Interviewer: This site on a bacterial CHY-type domain-containing protein mixes aromatic and other nonpolar side chains with charged and polar ones. A binder has to cover the greasy parts without stranding the polar groups away from water, and our candidate is a 92-residue minibinder.

The target sequence is: MDKITIQGKVVYGVNIDQHTQCKHYHSHLDVIAIKFKCCQKYFSCFFCHKEMTSHPAEKWTLKDFDTYAVLCGKCGLELKINHYFWSDFQCPCCMEKFNPGCKNHWMLYFDHGPNTKYQGNTQCFSKPNSGLV

The starting binder is: QNNGFDEIKKLMKSGKATNKELYDAFMKIYKRAKRIIKKDKNGKKYLKKLEKLKRLMKKFKKSGKSGRASKEIVTLIYDVGIYTYDLMLANQ

Folding the sequences together gives this model.
């Protein structure tokens, strides 16, 4: 299965299930999908996007963090990027936990962490280790 | 933590708070949130969101005891909470 629909939202992924778990991330906590800026489609993970498309992933920038780009695979709540960062790895609507290990992969999706311009301490992610790609 | 919306977030995430408890927590911080938003020149949008949130929280209190806020309430809590927090930091 390479796509599902949650609350009218289409999500793509390699061997994707009804809660957006995929070939690459299939623990019961792997329940979010990310909308990619480059194609405006939800994928279950970065590697699903890489396998299923022929264009490079485009990161969300700090100015875009008021954009809906995170989907809870359990209840279908769309979250803004800044909502997701503020959620502390839990859906605020259905209370299901998100995998906190996804923090180690945020640099694949976003050019900044949860800091706002007012918190200013970390503006950009450092270069990822080549092994993450 | 400083704008009071962190406490509402904690209560929602506990899974143990009732509708009334979430409403009461919101009303404890409502006047302060309103003052913070009114000081900002770009605050009209968020003042409207705050007043809509107040109306929805009043209905939410009456609707049951589950503590499960609607997607609209959750979105407004997060919008107003992040906005007011950012304003407080900008005024440091």
């Amino acid at each position: 299965m390479d796509k599902i629909t949650i609350q009218g939202k289409v999500v793509y992924g390699v061997n994707i299930d009804q809660h957006t778990q995929c070939k690459h991330y299939h623990s019961h906590l792997d329940v979010i999908a990310i909308k990619f800026k480059c194609c405006q489609k939800y994928f279950s993970c970065f590697f699903c996007h890489k396998e299923m498309t022929s264009h490079p992933a485009e990161k969300w920038t700090l100015k875009d963090f008021d954009t809906y780009a995170v989907l809870c695979g359990k209840c279908g709540l769309e979250l803004k990027i800044n909502h997701y960062f503020w959620s502390d790895f839990q859906c605020p609507c259905c209370m299901e936990k998100f995998n906190p290990g996804c923090k180690n992969h945020w640099m694949l999706y976003f050019d900044h962490g949860p800091n706002t311009k007012y918190q200013g301490n970390t503006q950009c992610f450092s270069k990822p280790n080549s092994g993450l790609v | 933590q400083n704008n009071g919306f962190d406490e509402i977030k904690k209560l929602m995430k506990s899974g143990k708070a009732t509708n009334k408890e979430l409403y009461d927590a919101f009303m404890k911080i409502y006047k302060r949130a309103k003052r913070i938003i009114k000081k900002d020149k770009n605050g009209k949008k968020y003042l409207k969101k705050l007043e809509k949130l107040k109306r929805l929280m009043k209905k939410f209190k009456k609707s049951g005891k589950s503590g499960r806020a609607s997607k609209e309430i959750v979105t407004l809590i997060y919008d107003v909470g992040i906005y007011t927090y950012d304003l407080m930091l900008a005024n440091q």

What does the binder have to work with?

Designer: The target offers Asn82, His83, Trp86 and Ser87 on a helix, Leu77, Glu78 and Lys80 in strand structure, and loop residues including Tyr68, Asp88 and Pro92. The binder meets them with helices 1 and 4. All the structures here are models, and every effect on binding is a computed estimate that no experiment has checked.

Interviewer: Each mutant is made from the best design so far and compared with it. What does the binder swap Asp86Lys do?

Designer: It comes out level in the prediction. On helix 4, the aspartate lies against target Thr116 and Tyr118, while the lysine only grazes target Asn82. Reversing the charge makes little difference, suggesting that the starting design depends little on this acid.

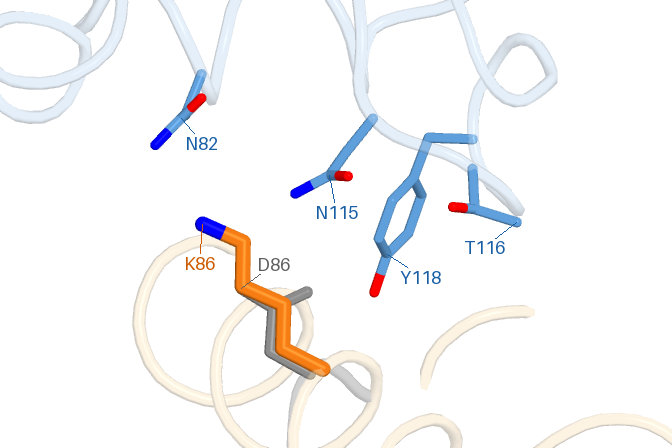
Asp86Lys, with the old side chain in gray, the new one in orange, and target Asn82, Asn115, Thr116 and Tyr118 in blue. Dashes in these pictures mark polar contacts in a single prediction; the text follows the consensus of the predictions, so the two can differ.

Interviewer: What about Phe5Ile+Lys9Arg+Tyr78His?

Designer: That mutant falls far behind in the prediction. Originally, binder Phe5 and Lys9 on helix 1 and Tyr78 on helix 4 all touch target Trp86, and the lysine forms a salt bridge with target Asp88. The mutant cannot be placed reliably on the target. Disturbing the tryptophan's surroundings is a plausible cause, but no single swap can be blamed.

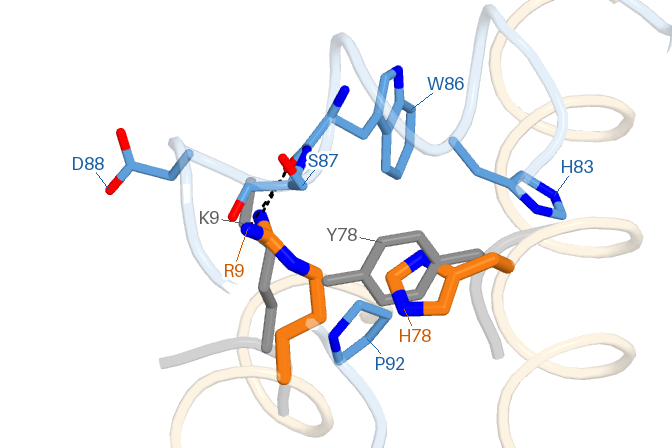
Tyr78His and Lys9Arg with target His83, Trp86, Ser87, Asp88 and Pro92.

Interviewer: And Tyr78Val alone?

Designer: The prediction puts it far behind. The tyrosine spans target His83, Trp86, Ser87 and Pro92, whereas valine yields no dependable arrangement of the complex. A short, branched side chain probably cannot fill the space that the ring occupies between the target's helix and loop.

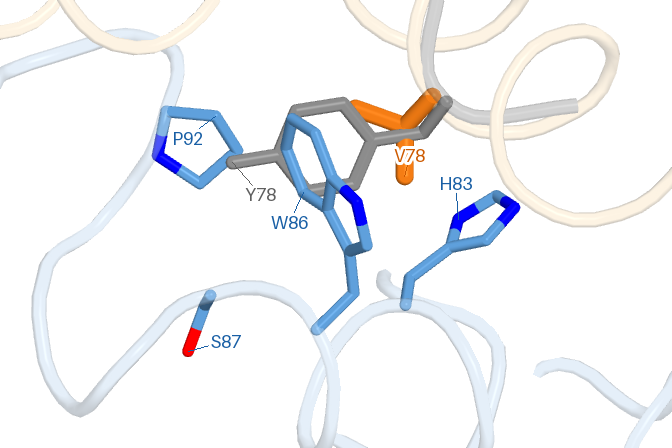
Tyr78Val with target His83, Trp86, Ser87 and Pro92.

Interviewer: How does Ile82Gln fare?

Designer: It comes out far behind in the prediction. Binder Ile82, a turn further along helix 4, nestles against target Asn82, His83 and Trp86. Glutamine keeps only the asparagine contact. I infer that a polar amide is a poor substitute for hydrocarbon beside those rings.

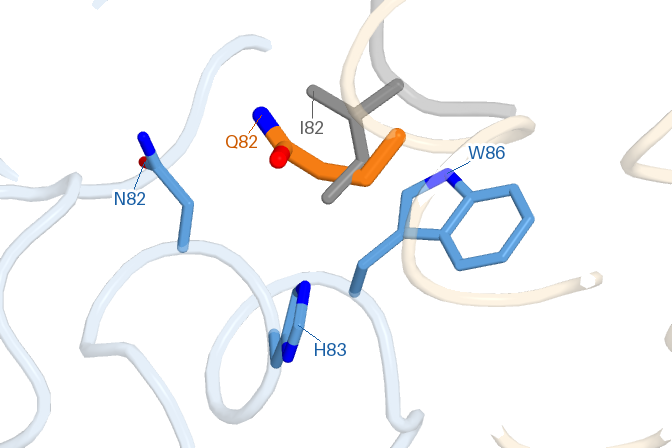
Ile82Gln with target Asn82, His83 and Trp86.

Interviewer: What happens with Phe5Ile+Asp79Pro+Tyr85His?

Designer: This combination lands far behind in the prediction, with no trustworthy placement. Beforehand, binder Phe5 touches target Trp86, and binder Tyr85 hydrogen-bonds to target Gln119. Binder Asp79 pairs with the charge of target Lys80 and hydrogen-bonds to target His83. Proline removes that carboxylate and may distort helix 4, though its effect cannot be separated from the other swaps.

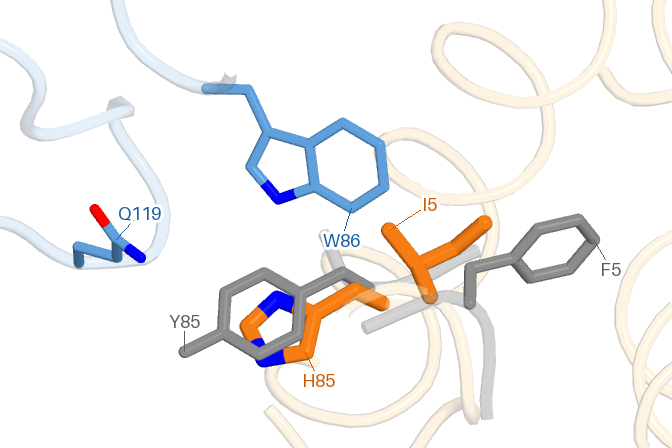
Tyr85His and Phe5Ile with target Trp86 and Gln119, the mutant overlaid on the earlier design's pose.

Interviewer: Where does Asp86Tyr come out?

Designer: Behind in the prediction. The aspartate's contacts with target Thr116 and Tyr118 give way to tyrosine contacts with target Thr122 and Phe125, including a hydrogen bond to the latter's backbone. The binder shifts, bringing its Arg68 against target Cys94 and taking its Phe5 off target Trp86. The new contacts may not repay that displacement.

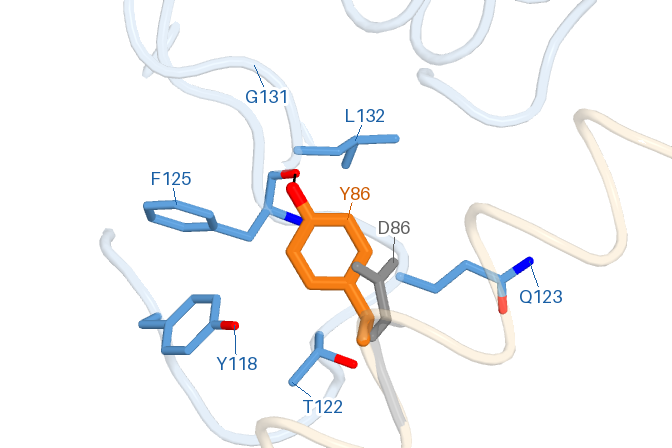
Asp86Tyr with target Tyr118, Thr122, Gln123 and Phe125, the old binder overlaid on the new pose.

Interviewer: What does Ser70Met do?

Designer: The prediction has it about even, so the starting design stays. In a binder loop, the serine just brushes target Cys93, and the longer methionine settles against it. Fuller contact does not automatically improve predicted binding.

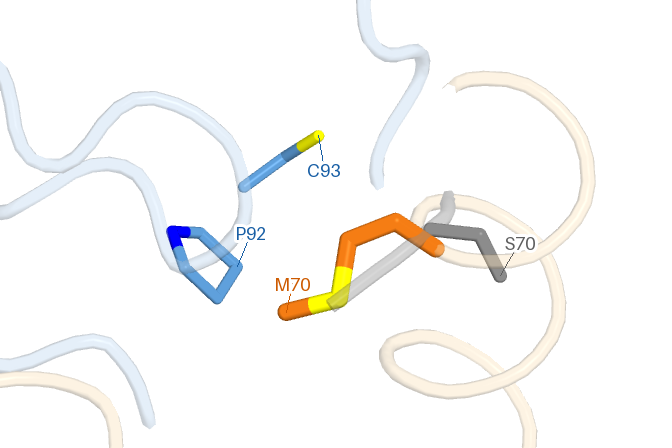
Ser70Met with target Pro92 and Cys93.

Interviewer: And Tyr78Phe?

Designer: It comes out ahead in the prediction and becomes the best design so far. Phenylalanine retains the contacts with target His83, Trp86, Ser87 and Pro92, suggesting that the ring matters and the hydroxyl is dispensable. Binder Arg68 also gains contact with target Met95, though the contacts do not clearly explain the gain.

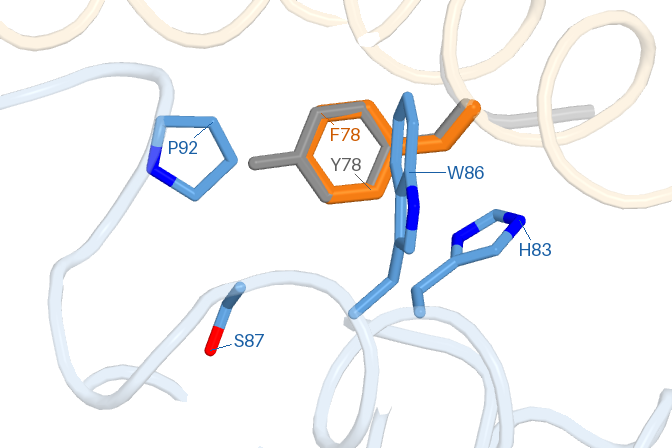
Tyr78Phe with target His83, Trp86, Ser87 and Pro92.

Interviewer: With Phe78 in the binder, how does Lys71His compare?

Designer: The two designs are level in the prediction, and the lysine stays. From helix 4, it touches target Leu77 and hydrogen-bonds to the backbone of target Cys75. Histidine gives up that bond but rests against target Cys75, Leu77 and Cys93, while binder Thr75 gains contact with target Tyr68. These changes may roughly cancel.

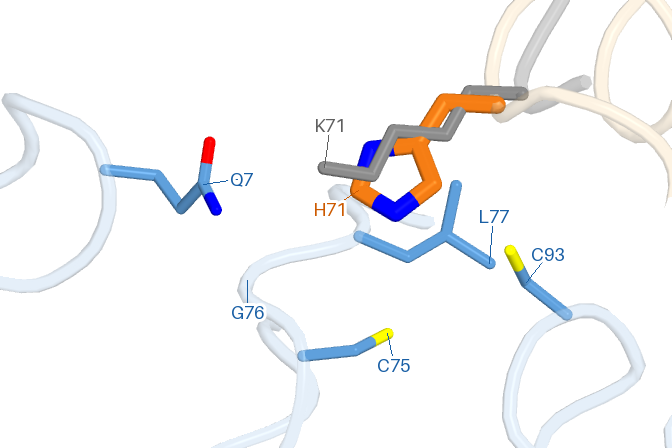
Lys71His with target Cys75, Gly76, Leu77 and Cys93.

Interviewer: What about Thr75Tyr?

Designer: This mutant moves ahead in the prediction and is carried forward. The small threonine on helix 4 hardly reaches target Tyr68 and His83. Tyrosine lies against both, as well as target Leu77, and hydrogen-bonds to the backbone of target Glu78. It seems to fill an underused space while satisfying a polar group. That apparently outweighs the loss of the binder's Arg68 contact with target Met95, its Lys71 bond to target Cys75 and its Tyr85 contact with target Tyr118.

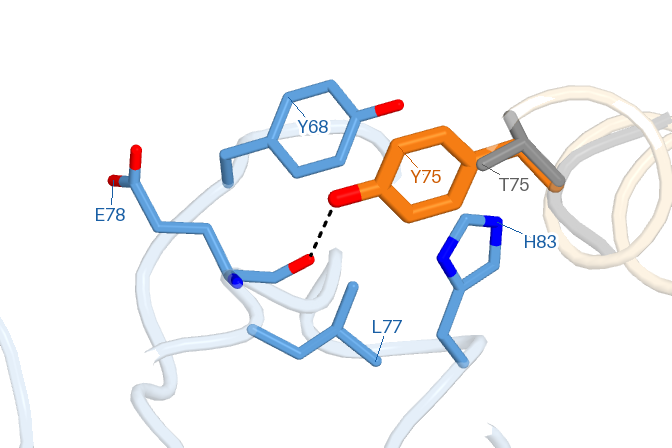
Thr75Tyr with target Tyr68, Leu77, Glu78 and His83, the old binder overlaid on the new pose.

Interviewer: How does Asp6Glu+Lys13Thr+Phe78Tyr fare?

Designer: It comes out ahead in the prediction, and all three swaps are kept. On helix 1, the longer glutamate leans on target Trp86, which the aspartate only skims. Threonine gives up the lysine's salt bridge to target Asp88 and its bond to the backbone of target Ser87. It still touches target Gln90, now hydrogen-bonding to it through its own backbone, and also meets target Met95. The restored tyrosine keeps the same partners, while binder Arg68 leaves target Cys94. The credit belongs to the combination.

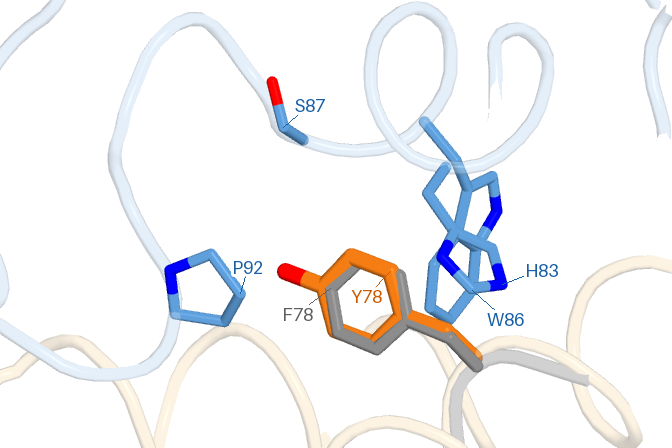
Phe78Tyr with target His83, Trp86, Ser87 and Pro92.

Interviewer: What does Tyr78Phe do in this background?

Designer: Here it draws level in the prediction, so tyrosine remains. Either ring covers target His83, Trp86, Ser87 and Pro92, although with phenylalanine, binder Leu89 loses target Asn115 and Thr116. This suggests that the preceding gain owes more to the helix 1 swaps, and that a swap's value depends on its background.

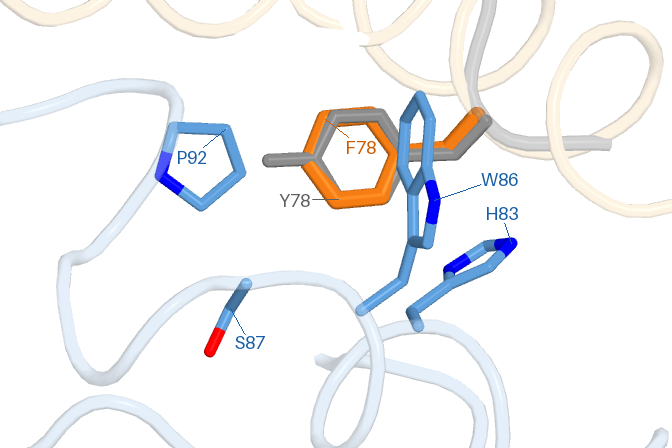
Tyr78Phe beside target His83, Trp86, Ser87 and Pro92.

Interviewer: And Lys9Phe+Tyr75Glu+Leu89Thr?

Designer: The prediction leaves it far behind, without a reliable position on the target. The swaps remove the charge that pairs with target Asp88, the ring against target Tyr68, Leu77 and His83, and the helix 4 leucine against target Asn115, Thr116 and Lys117. Any of these losses could matter.

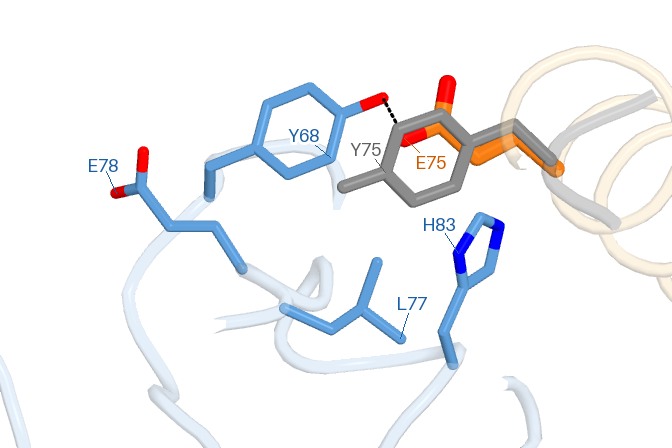
Tyr75Glu with target Tyr68, Leu77, Glu78 and His83.

Interviewer: What happens with Phe5Trp+Tyr75Asn+Asp86Leu?

Designer: It trails far behind in the prediction. The new tryptophan still meets target Trp86, but asparagine only brushes the tyrosine's partners. Leucine loses the aspartate's hydrogen bond to target Asn115 and finds no lasting contact. Binder Thr13 gains target Pro92, while binder Arg68 loses its bond to the backbone of target Cys93 and binder Leu89 leaves target Asn115 and Thr116. The missing tyrosine ring is one suspect, but this mutant does not isolate it.

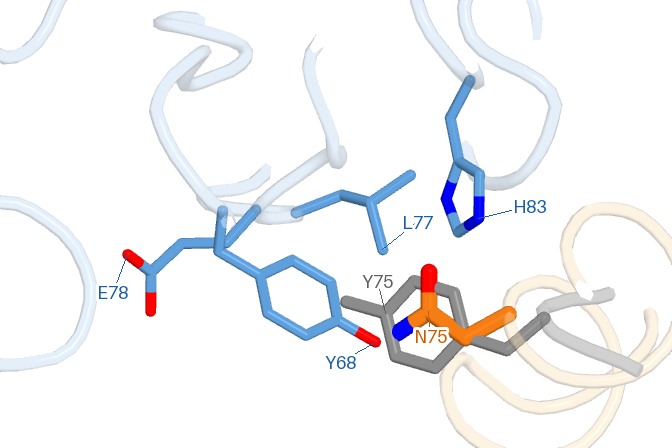
Tyr75Asn with target Tyr68, Leu77, Glu78 and His83.

Interviewer: Where does Lys9Leu come out?

Designer: Far behind in the prediction. Leucine still touches target Trp86, but cannot make the lysine's hydrogen bond to that residue's backbone or its salt bridge to target Asp88. Binder Asp86 and Leu89 also lose their hold on target Asn115. The position appears to need the lysine's charged tip as well as its hydrocarbon stem.

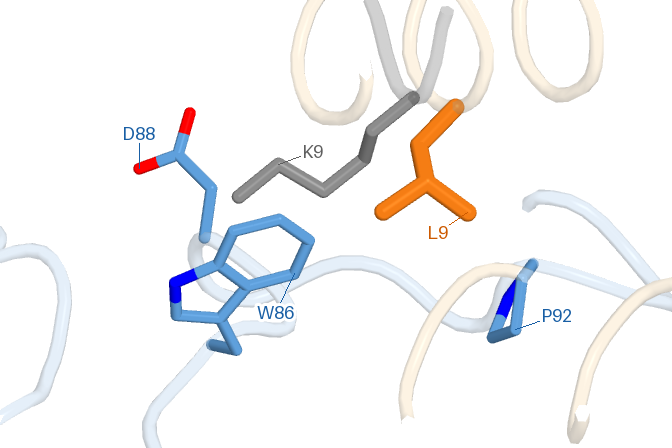
Lys9Leu with target Trp86, Asp88 and Pro92.

Interviewer: What about Thr13Ser+Val74Pro+Tyr75Phe?

Designer: Together they come out far behind in the prediction. Serine scarcely reaches the threonine's partners, target Gln90 and Met95. Proline keeps the valine's contact with target Pro92 but loses target Cys93, and may strain helix 4. Phenylalanine preserves the ring contacts without the bond to target Glu78. The binder also shifts, losing contacts elsewhere with target Leu77 and Asn115, so the hydroxyl's own worth remains unclear.

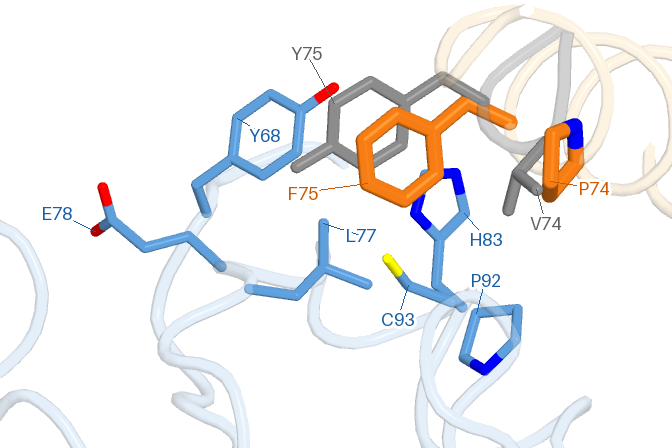
Tyr75Phe and Val74Pro with target Tyr68, Leu77, Glu78, His83, Pro92 and Cys93.

Interviewer: How does Ile82Leu compare?

Designer: The prediction places it far behind. Both isomers touch target Asn82, His83 and Trp86, so the local partners do not explain it. Elsewhere, binder Tyr78 loses target Ser87, and binder Arg68 and Asp86 lose their bonds to target Cys93 and Asn115, respectively. Perhaps the different branching changes how helix 4 sits. Taken with the glutamine result, this suggests that shape matters as well as greasiness.

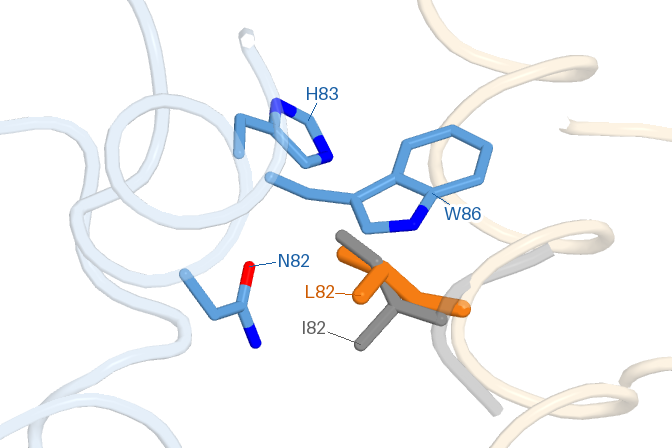
Ile82Leu with target Asn82, His83 and Trp86.

Interviewer: And Ile77Val?

Designer: It comes out even in the prediction, and isoleucine stays. Either side chain on helix 4 makes only glancing contact with target Trp86, so trimming a carbon probably changes little at the interface.

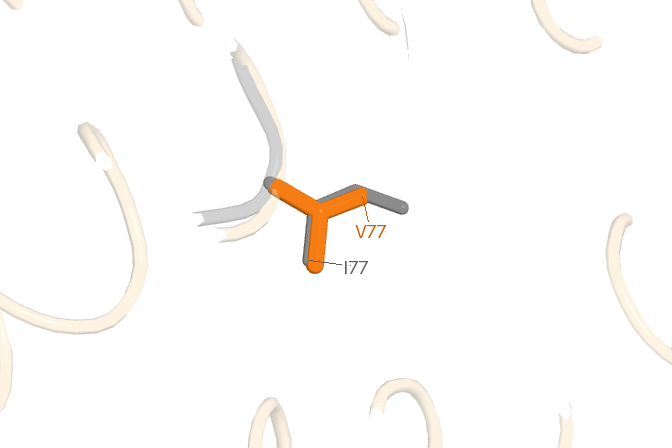
Ile77Val, with no target residue near enough to be drawn.

Interviewer: What does Tyr75Asn do by itself?

Designer: That mutant drops far behind in the prediction. Asparagine touches target Tyr68 and His83 and hydrogen-bonds to the histidine, but loses target Leu77 and the bond to the backbone of target Glu78. The binder's hydrogen bonds to target Cys93 and Asn115 also disappear. A small polar side chain apparently cannot replace the tyrosine's reach and surface.

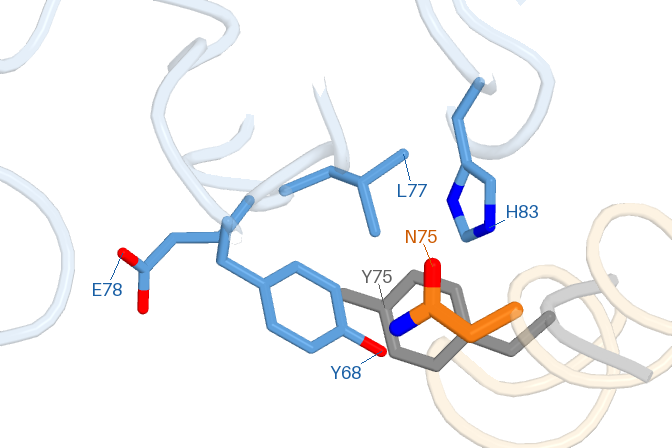
Tyr75Asn beside target Tyr68, Leu77, Glu78 and His83.

Interviewer: Which design is best overall?

Designer: The one carrying Asp6Glu+Lys13Thr+Thr75Tyr, with binder position 78 back at its original tyrosine. It comes out far ahead of the start in the prediction, and its interface is modeled with confidence.

Its sequence is: QNNGFEEIKKLMTSGKATNKELYDAFMKIYKRAKRIIKKDKNGKKYLKKLEKLKRLMKKFKKSGKSGRASKEIVYLIYDVGIYTYDLMLANQ

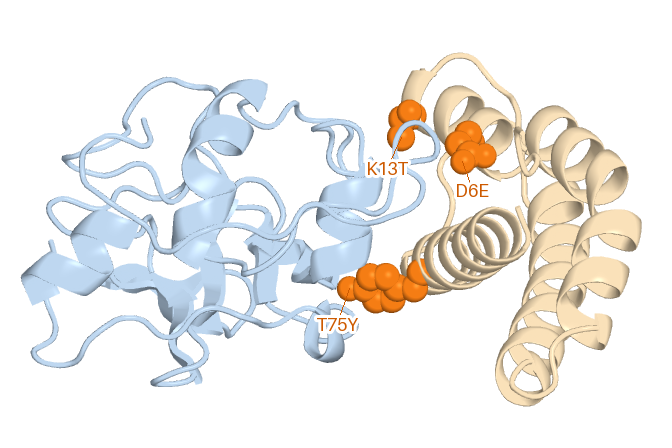
The whole final complex, with the target in pale blue, the binder in pale orange and the side chains that differ from the start as orange spheres.

Interviewer: So what does this target want from a binder?

Designer: The predictions favor a closely fitted helix 4 over target His83 and Trp86. On the binder, that means tyrosine at 75 to reach the target's strand, tyrosine or phenylalanine at 78, and isoleucine at 82. Binder Val74 meets target Pro92 and Cys93, and binder Asp79 pairs with target Lys80, though neither is swapped alone.

On helix 1, they favor binder Lys9, which links target Trp86 and Asp88. Binder Phe5 lies against the same tryptophan, and binder Glu6 and Thr13 are supported as a pair. Binder positions 70, 71 and 77 tolerate the swaps tried, while 86 accepts lysine in the starting design but fares worse with tyrosine.

The predictions argue against shrinking the binder's rings at 75 and 78, removing its charge at 9, or changing the polarity or even the branching at 82. Proline in helix 4 is also best avoided, although that advice rests on combined swaps and general helix chemistry.